The target is a bacterial NUDIX domain-containing protein. Its binding site spans several strands rich in aromatic and aliphatic side chains, together with neighbouring loops and helices that add charged groups.

Target sequence: MSGKSAANSAADTSWESDGPRTHRVAVGAYIFREGRVLLVKRMNPPYTFAPPGGRLNVGEDPETGLRREVREETGLEIELLGLAHYWYGSMDGAKPELLCMNFLAESAEEDVRLSDEHSASVWASRADIESGTIQTLDEKGYGYRPEDILLAFDLYLQRQGVAR

Starting sequence of the 88-residue minibinder: QYERYKPTEEQQKQAIQFVTNLVKAYDEELENFLEEVGPSEEKKEEKSEIFERVFDKMMAKIDFSNLNAETFEKFVEALKKSLLKEIQ

In silico complex, binder last:
Amino acid sequence: MSGKSAANSAADTSWESDGPRTHRVAVGAYIFREGRVLLVKRMNPPYTFAPPGGRLNVGEDPETGLRREVREETGLEIELLGLAHYWYGSMDGAKPELLCMNFLAESAEEDVRLSDEHSASVWASRADIESGTIQTLDEKGYGYRPEDILLAFDLYLQRQGVAR
Amino acid sequence: QYERYKPTEEQQKQAIQFVTNLVKAYDEELENFLEEVGPSEEKKEEKSEIFERVFDKMMAKIDFSNLNAETFEKFVEALKKSLLKEIQ
Repeated sequence: MSGKSAANSAADTSWESDGPRTHRVAVGAYIFREGRVLLVKRMNPPYTFAPPGGRLNVGEDPETGLRREVREETGLEIELLGLAHYWYGSMDGAKPELLCMNFLAESAEEDVRLSDEHSASVWASRADIESGTIQTLDEKGYGYRPEDILLAFDLYLQRQGVAR
Repeated sequence: QYERYKPTEEQQKQAIQFVTNLVKAYDEELENFLEEVGPSEEKKEEKSEIFERVFDKMMAKIDFSNLNAETFEKFVEALKKSLLKEIQ
């Protein structure tokens, strides 16, 4: 999601900024390491944990934009494994709505260096998500639904070949 | 509030390609359009007609035959409406 330099240094002013004029498109990454997924706590509404990501810049394809966002927000380099799902709508009730592409990824690095756009990070287990210990939805129901994050765990395990 | 879609493997490729093509077409066609018409209030009707042509040209470069049509139609309509608002 955008914020001061939330991926796009100019995206803070919403749809009127110098960022991508046509792009109501965002990208996010479910970054896995040792059976856990990285979530970062947003500094803009909803103030919940979400996969790192942000809006695409002008001229920026999805994979390039995702690597940029993850690097800027977390300091991590990632290996992309494919698209987990996409959604259309709004995480915070704000207009205009977005198309968001969420990818599966891996990181060999554990140490997260957060940008100013996020206040905390966590490597969440499946159980953490199932139990609701980590807040991914706010009190109005905005944010990432736990079932979408759990879907990412399922898809990741399928790619690891564990189900065989 | 959002509508999640879990694409098949083939649909994943097409969704990524759709967005990649959209972003590139936006750079090539819409950026030139915005530079030509500028921020002026005159020629509002002409701006809308030019925008529609440019947007249709962008969309013609994109193949989304196997994508979830409803999700992408809503997105395309919202994007078009948002861009029309920016040029007016």

Every structure and every effect on binding described here is a computational prediction, with nothing measured. At the start, a short binder strand pairs with the target backbone at Tyr86, while the binder's first and third helices rest against the nearby surface. Each variant is built on the current lead, initially the starting design, and compared with it.

## Variant 1: I16Y

Ile16, in the binder's first helix, sits against target Met101 and Phe103. Does I16Y improve the binder?

Result: It appears not; predicted binding worsens and the edit is dropped. The variant cannot be placed reliably on the target. Tyrosine may be too bulky or polar for this hydrophobic patch.

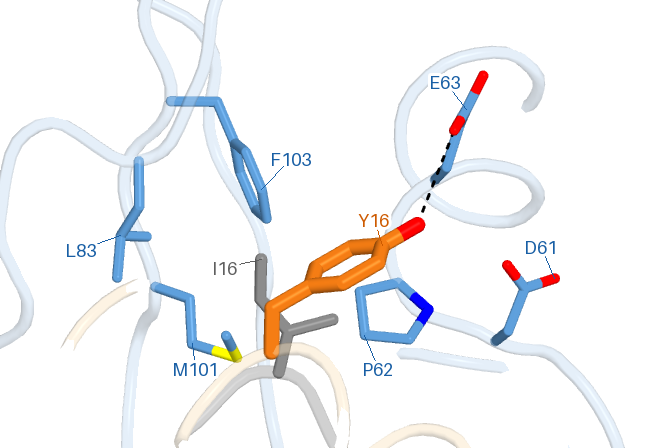
I16Y, with the old side chain gray, the new one orange, and target residues including Met101 and Phe103 blue. Here and below, any dashes link polar atoms that lie close in one sampled model; the discussion ignores those that don't recur across predictions.

## Variant 2: D27L

Farther along that helix, Asp27 touches target Val58 and hydrogen-bonds to the backbone of target Gly59. What outcome is expected from D27L?

Result: Binding is likely impaired, so Asp27 stays. No dependable bound arrangement emerges, but leucine's inability to form a side-chain hydrogen bond is a plausible cause.

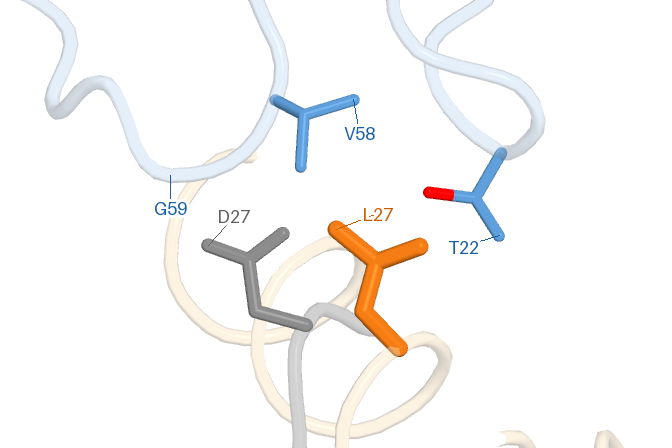
D27L overlaid on the earlier pose, near target Thr22, Val58 and Gly59.

## Variant 3: D27K

Imagine D27K instead, reversing the charge beside target Val58 and Gly59. How would affinity compare?

Result: Predicted affinity is lower, the placement is again uncertain, and the current lead stands. Since both leucine and lysine lose ground, this loop may prefer a short hydrogen-bond acceptor.

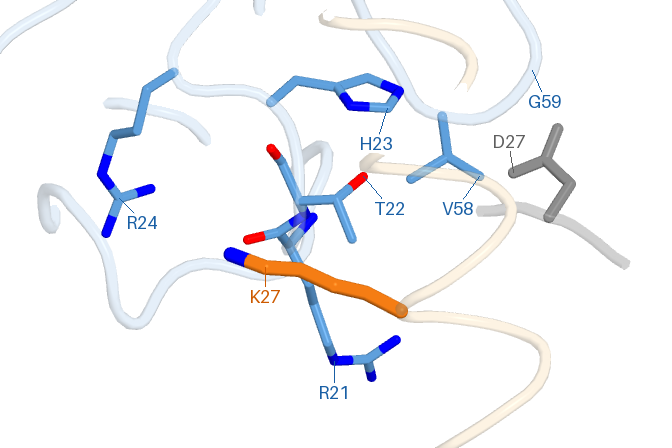
D27K overlaid on the earlier pose, near target Arg21, Arg24, Val58 and Gly59.

## Variant 4: K6L

Lys6, in the loop after the binder's strand, leans on target Leu151. How does K6L change predicted affinity?

Result: It rises, and K6L joins the current lead. Leu6 reaches both Leu151 and Leu155 on a target helix. This hydrophobic match probably outweighs two losses: binder Gln12's hydrogen bond to target Leu83, and binder Thr71's contact with target Tyr86.

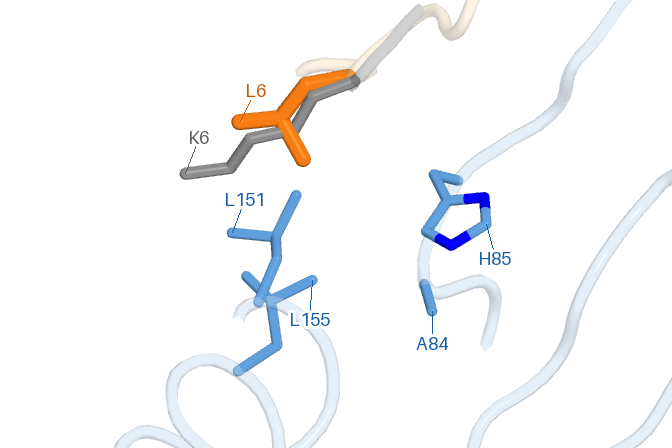
K6L beside target His85, Leu151 and Leu155.

## Variant 5: F64Y

Phe64 lies in a binder loop and has no consistent contact with the target. Does F64Y tighten or loosen the modelled complex?

Result: It tightens the modelled complex and is carried forward. Tyr64 adds a hydroxyl but makes no lasting contact in this structure either, so the contacts leave the gain unexplained.

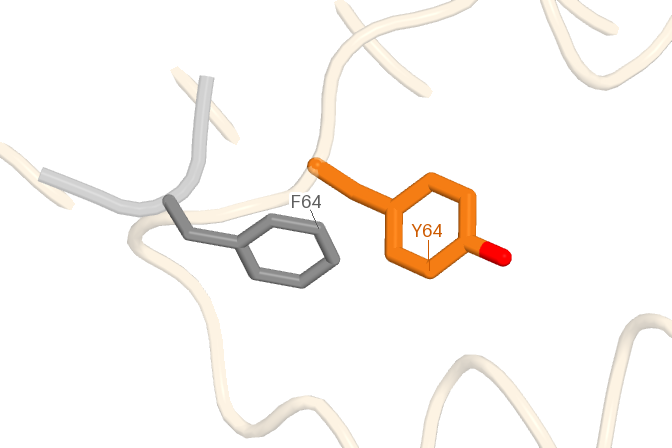
F64Y with the old binder overlaid on the new pose and no target residue close enough to draw.

## Variant 6: I87L

Ile87, at the end of the binder's third helix, has no regular partner on the target. Is the binder improved by I87L?

Result: It appears not; predicted binding is about the same, and Ile87 stays. Leucine finds no partner either, as fits a conservative swap outside the interface.

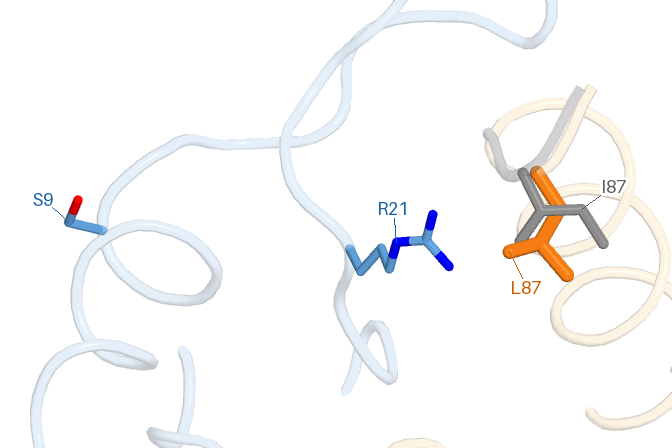
I87L with target Ser9 and Arg21.

## Variant 7: V19L/D27T

In the binder's first helix, Val19 nestles among target Val25, Pro62 and Met101, while Asp27 touches target Val58. What is expected from V19L/D27T?

Result: Binding is likely much impaired, and neither edit is kept. Leu19 retains only target Met101, while Thr27 still meets target Val58. The binder shifts, and its Leu79 leaves target His23 and Arg24. Leucine may be too large here, but D27T could also be responsible.

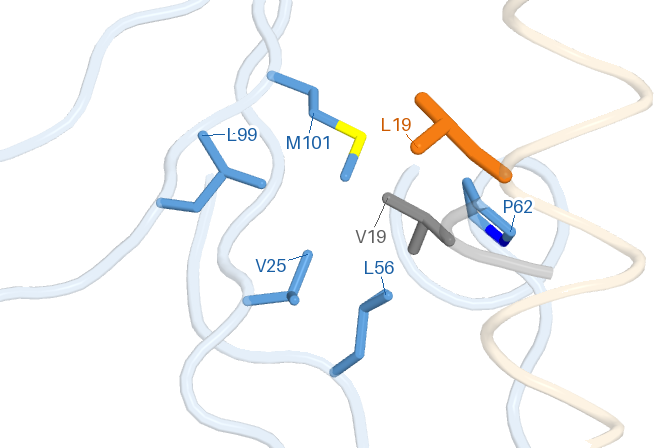
V19L among target Val25, Pro62 and Met101.

## Variant 8: L79Q

Leu79, in the binder's third helix, lies against target His23 and Arg24. How would a version differing only by L79Q compare?

Result: Predicted affinity is roughly unchanged, so the current lead stands. Gln79 keeps both contacts, although binder Tyr26 loses target Val58. These polar target residues seem to accept either side chain.

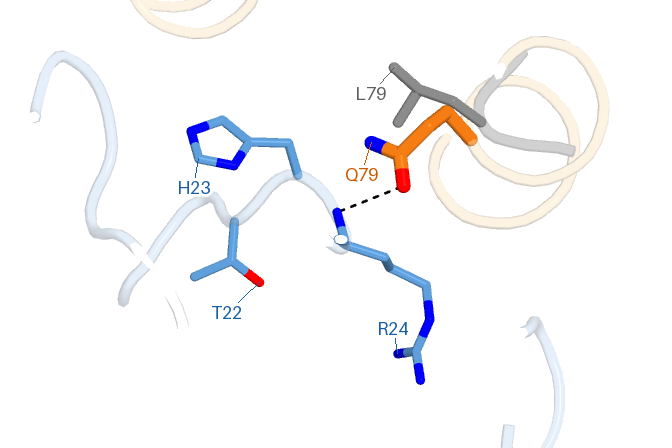
L79Q beside target Thr22, His23 and Arg24.

## Variant 9: Y26F

Tyr26, in the binder's first helix, contacts target His23 and Val58. What does Y26F do to predicted affinity?

Result: It holds steady, and the edit is not kept. Phe26 stays on target His23 and trades Val58 for target Arg21 and Thr22, suggesting that the hydroxyl is dispensable.

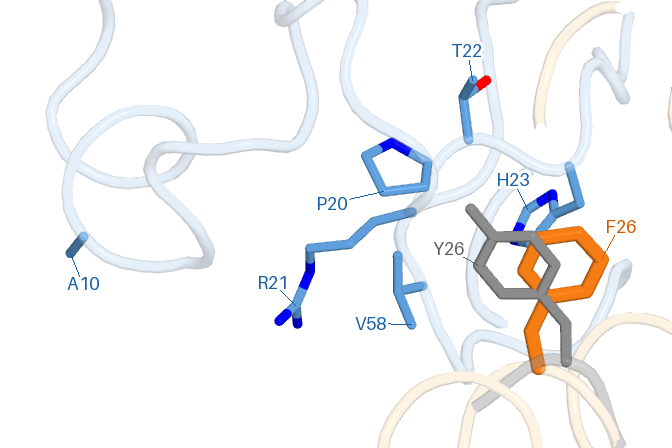
Y26F near target Arg21, Thr22, His23 and Val58.

## Variant 10: Q1G/E52R

Binder Gln1 shares a backbone hydrogen bond with target Ser90 and touches target Tyr142. Glu52, in the binder's second helix, makes no persistent contact. Does Q1G/E52R tighten or loosen the complex?

Result: The modelled complex tightens greatly, and both edits enter the current lead. Gly1 keeps the backbone bond, and Arg52 has no stable target partner. The binder repositions: its Asp56 gains a salt bridge with target Arg24, its Leu22 replaces its Val19 against target Val25, and its Pro7 moves from target His85 to Leu83. Binder Tyr26 loses target Val58. The new seating may explain the gain, though this variant alone cannot credit either edit.

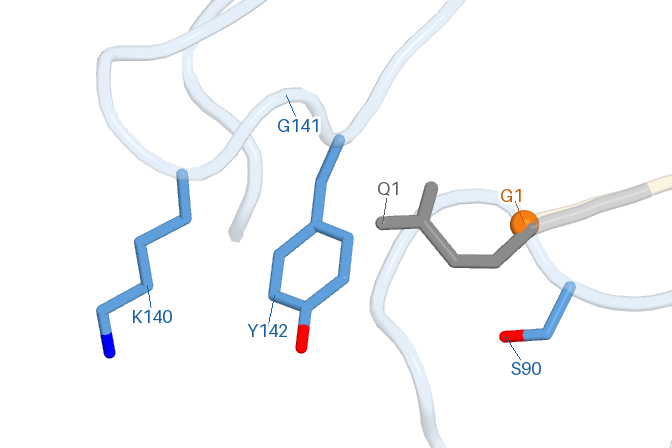
Q1G beside target Ser90 and Tyr142.

## Variant 11: V19T/Y64E

Binder Val19 now touches target Pro62 and Met101. In the current lead, binder Tyr64 lies against target Tyr86, Tyr88 and Leu99, its backbone hydrogen-bonding to Tyr86. Does V19T/Y64E improve the binder?

Result: It appears not; predicted binding worsens and both edits are dropped. Thr19 keeps valine's contacts, while Glu64 keeps the backbone bond but packs only against target Tyr88. Added polarity at either hydrophobic spot could be the cost, despite new contacts from binder Ala15 and Phe18.

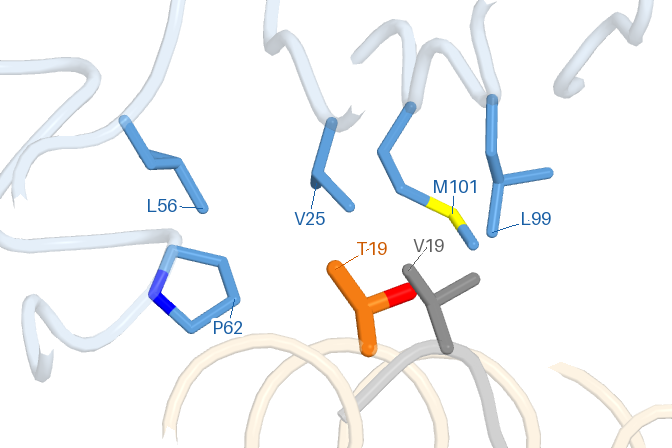
V19T near target Val25, Pro62 and Met101.

## Variant 12: R52M

Binder Arg52 has no sustained contact with the target. What is the expected outcome of R52M, which keeps a long side chain but removes its charge?

Result: Binding is likely severely impaired, so Arg52 stays. Met52 also lacks a partner, yet the binder moves, losing its salt bridge to target Arg24, its Leu22 contact with target Val25 and its Pro7 contact with target Leu83. Arginine may support that seating indirectly; the contacts do not show how.

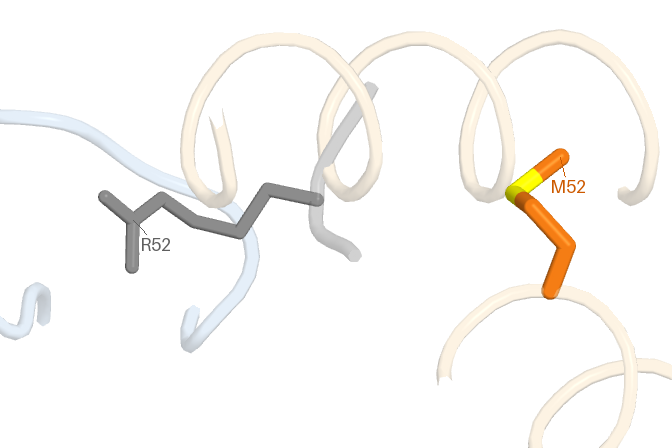
R52M with the old binder overlaid on the new pose and no target residue within drawing range.

## Variant 13: L6D/R52E

Binder Leu6 rests on target Leu151 and Leu155, while binder Arg52 has no steady partner. How would a version carrying L6D/R52E compare?

Result: Predicted affinity is far lower, and the current lead stands. Asp6 only grazes target His85 and Leu151, and the binder shifts, losing the same interactions as with R52M. A carboxylate probably suits the leucine patch poorly, but removing Arg52 could itself account for much of the drop.

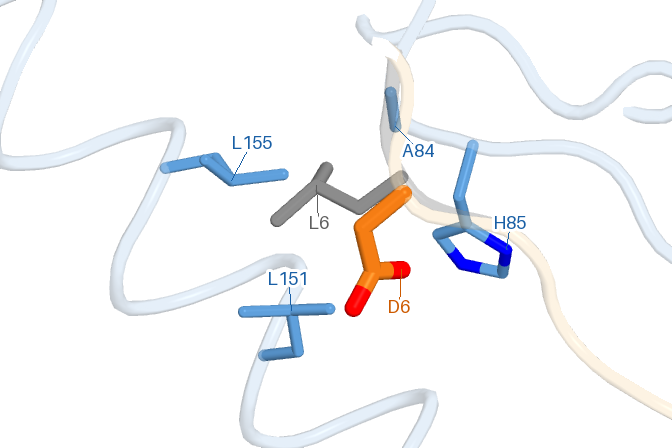
L6D near target His85, Leu151 and Leu155.

## Variant 14: P7I

Pro7, between the binder's strand and first helix, touches target Leu83 and Tyr86. How does predicted affinity respond to P7I?

Result: It falls sharply, and Pro7 is retained. Ile7 touches the same residues, but the binder shifts: its Leu6 leaves target Leu155, its Leu22 leaves target Val25, and the salt bridge to target Arg24 breaks. Proline's ring probably holds the loop in a useful shape.

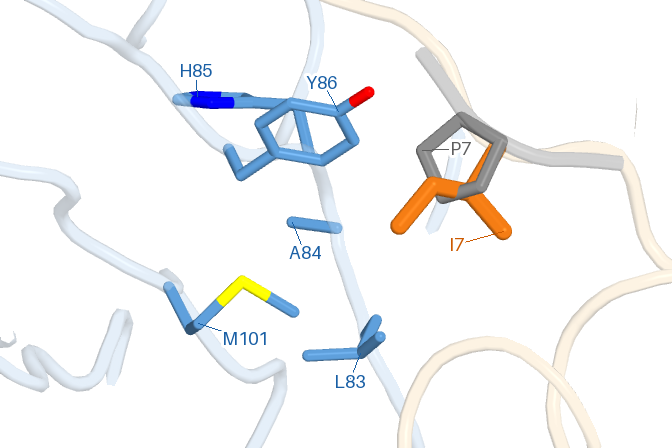
P7I beside target Leu83, His85 and Tyr86.

## Variant 15: Y5R/L67N

Tyr5, in the binder's strand, meets target Tyr86 through both backbone pairing and packing. Binder loop residue Leu67 touches the same tyrosine. Does Y5R/L67N tighten or loosen the complex?

Result: The modelled complex loosens greatly, and both edits are discarded. No trustworthy placement is found. Losing hydrophobic cover around target Tyr86 is a plausible cause, though the two edits cannot be separated.

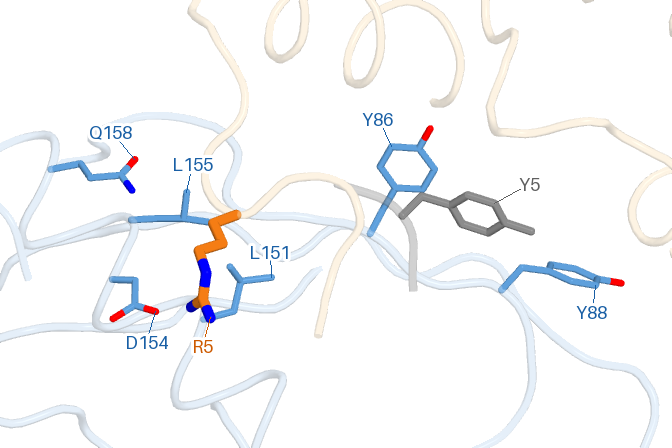
Y5R overlaid on the earlier pose, near target Tyr86, Tyr88 and Leu151.

## Variant 16: G1Q

Binder Gly1 forms a backbone hydrogen bond with target Ser90. Is the binder improved by G1Q, which restores the original residue?

Result: It appears not; predicted binding barely changes, and Gly1 stays. Gln1 keeps that bond, adds one to the backbone of target Gly141 and touches target Tyr142, with no evident benefit. This points to E52R as the main source of variant 10's gain.

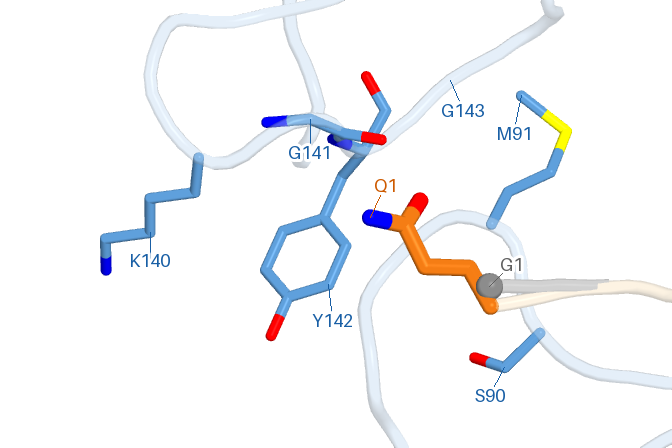
G1Q beside target Ser90, Gly141 and Tyr142.

## Variant 17: Y64R

Binder Tyr64 lies against target Tyr86, Tyr88 and Leu99, with a backbone hydrogen bond to Tyr86. What outcome is expected from Y64R?

Result: Binding is likely far weaker, so Tyr64 stays. Arg64 holds no consistent contact, and the binder moves, again losing the salt bridge to target Arg24. A flexible, charged side chain seems a poor substitute for a ring on this surface.

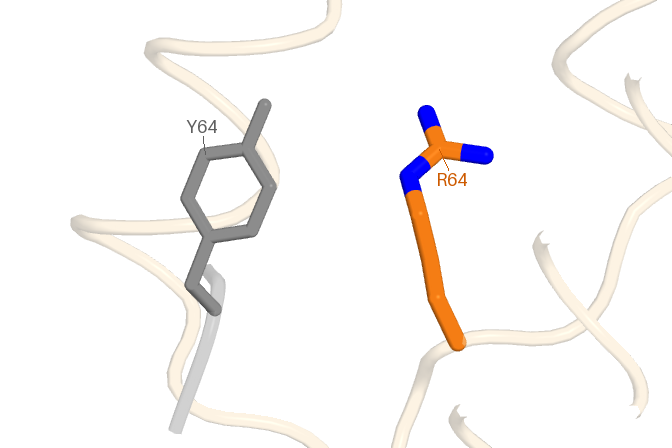
Y64R with the old binder overlaid on the new pose and no target residue near enough to show.

## What the predictions favor

The best design overall is variant 10, carrying Q1G/K6L/E52R/F64Y. It is predicted to bind far better than the starting design, and its interface is modelled with confidence.

Final sequence: GYERYLPTEEQQKQAIQFVTNLVKAYDEELENFLEEVGPSEEKKEEKSEIFRRVFDKMMAKIDYSNLNAETFEKFVEALKKSLLKEIQ

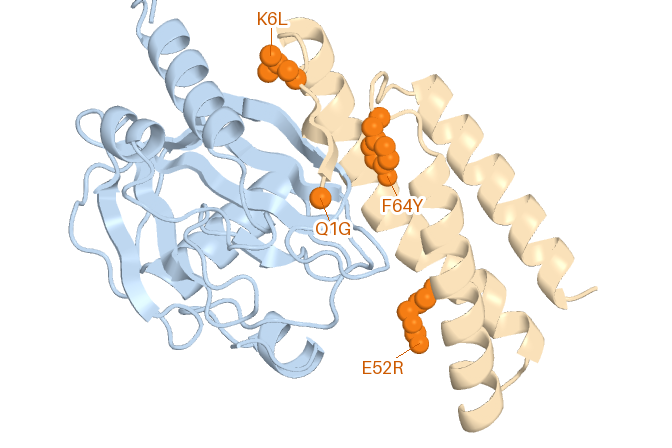
The final complex, with the target pale blue, the binder pale orange and side chains that differ from the start as orange spheres.

The predictions favor a binder strand whose Glu3 and Tyr5 pair with the backbone of target Tyr88 and Tyr86, with binder Arg4 forming a salt bridge to target Asp148. After the strand, they favor hydrophobic Leu6 against target Leu151 and Leu155, followed by rigid Pro7. Binder Tyr5, Tyr64 and Leu67 surround target Tyr86 with aromatic and aliphatic groups.

Along the binder's first helix, the favored residues are compact, hydrophobic Ile16 and Val19, with Asp27 bonding to target Gly59. In its second helix, Arg52 is favored despite lacking steady contact, possibly because it supports the seating that joins binder Asp56 to target Arg24.

Binder positions 1, 26, 79 and 87 tolerate the swaps tried. The predictions argue against tyrosine at 16, leucine or lysine at 27, arginine at 64, and giving up Pro7 or Arg52. Less certainly, because the edits come in pairs, they also discourage a larger or polar residue at 19, an acidic one at 6 or 64, and strongly polar replacements at 5 and 67.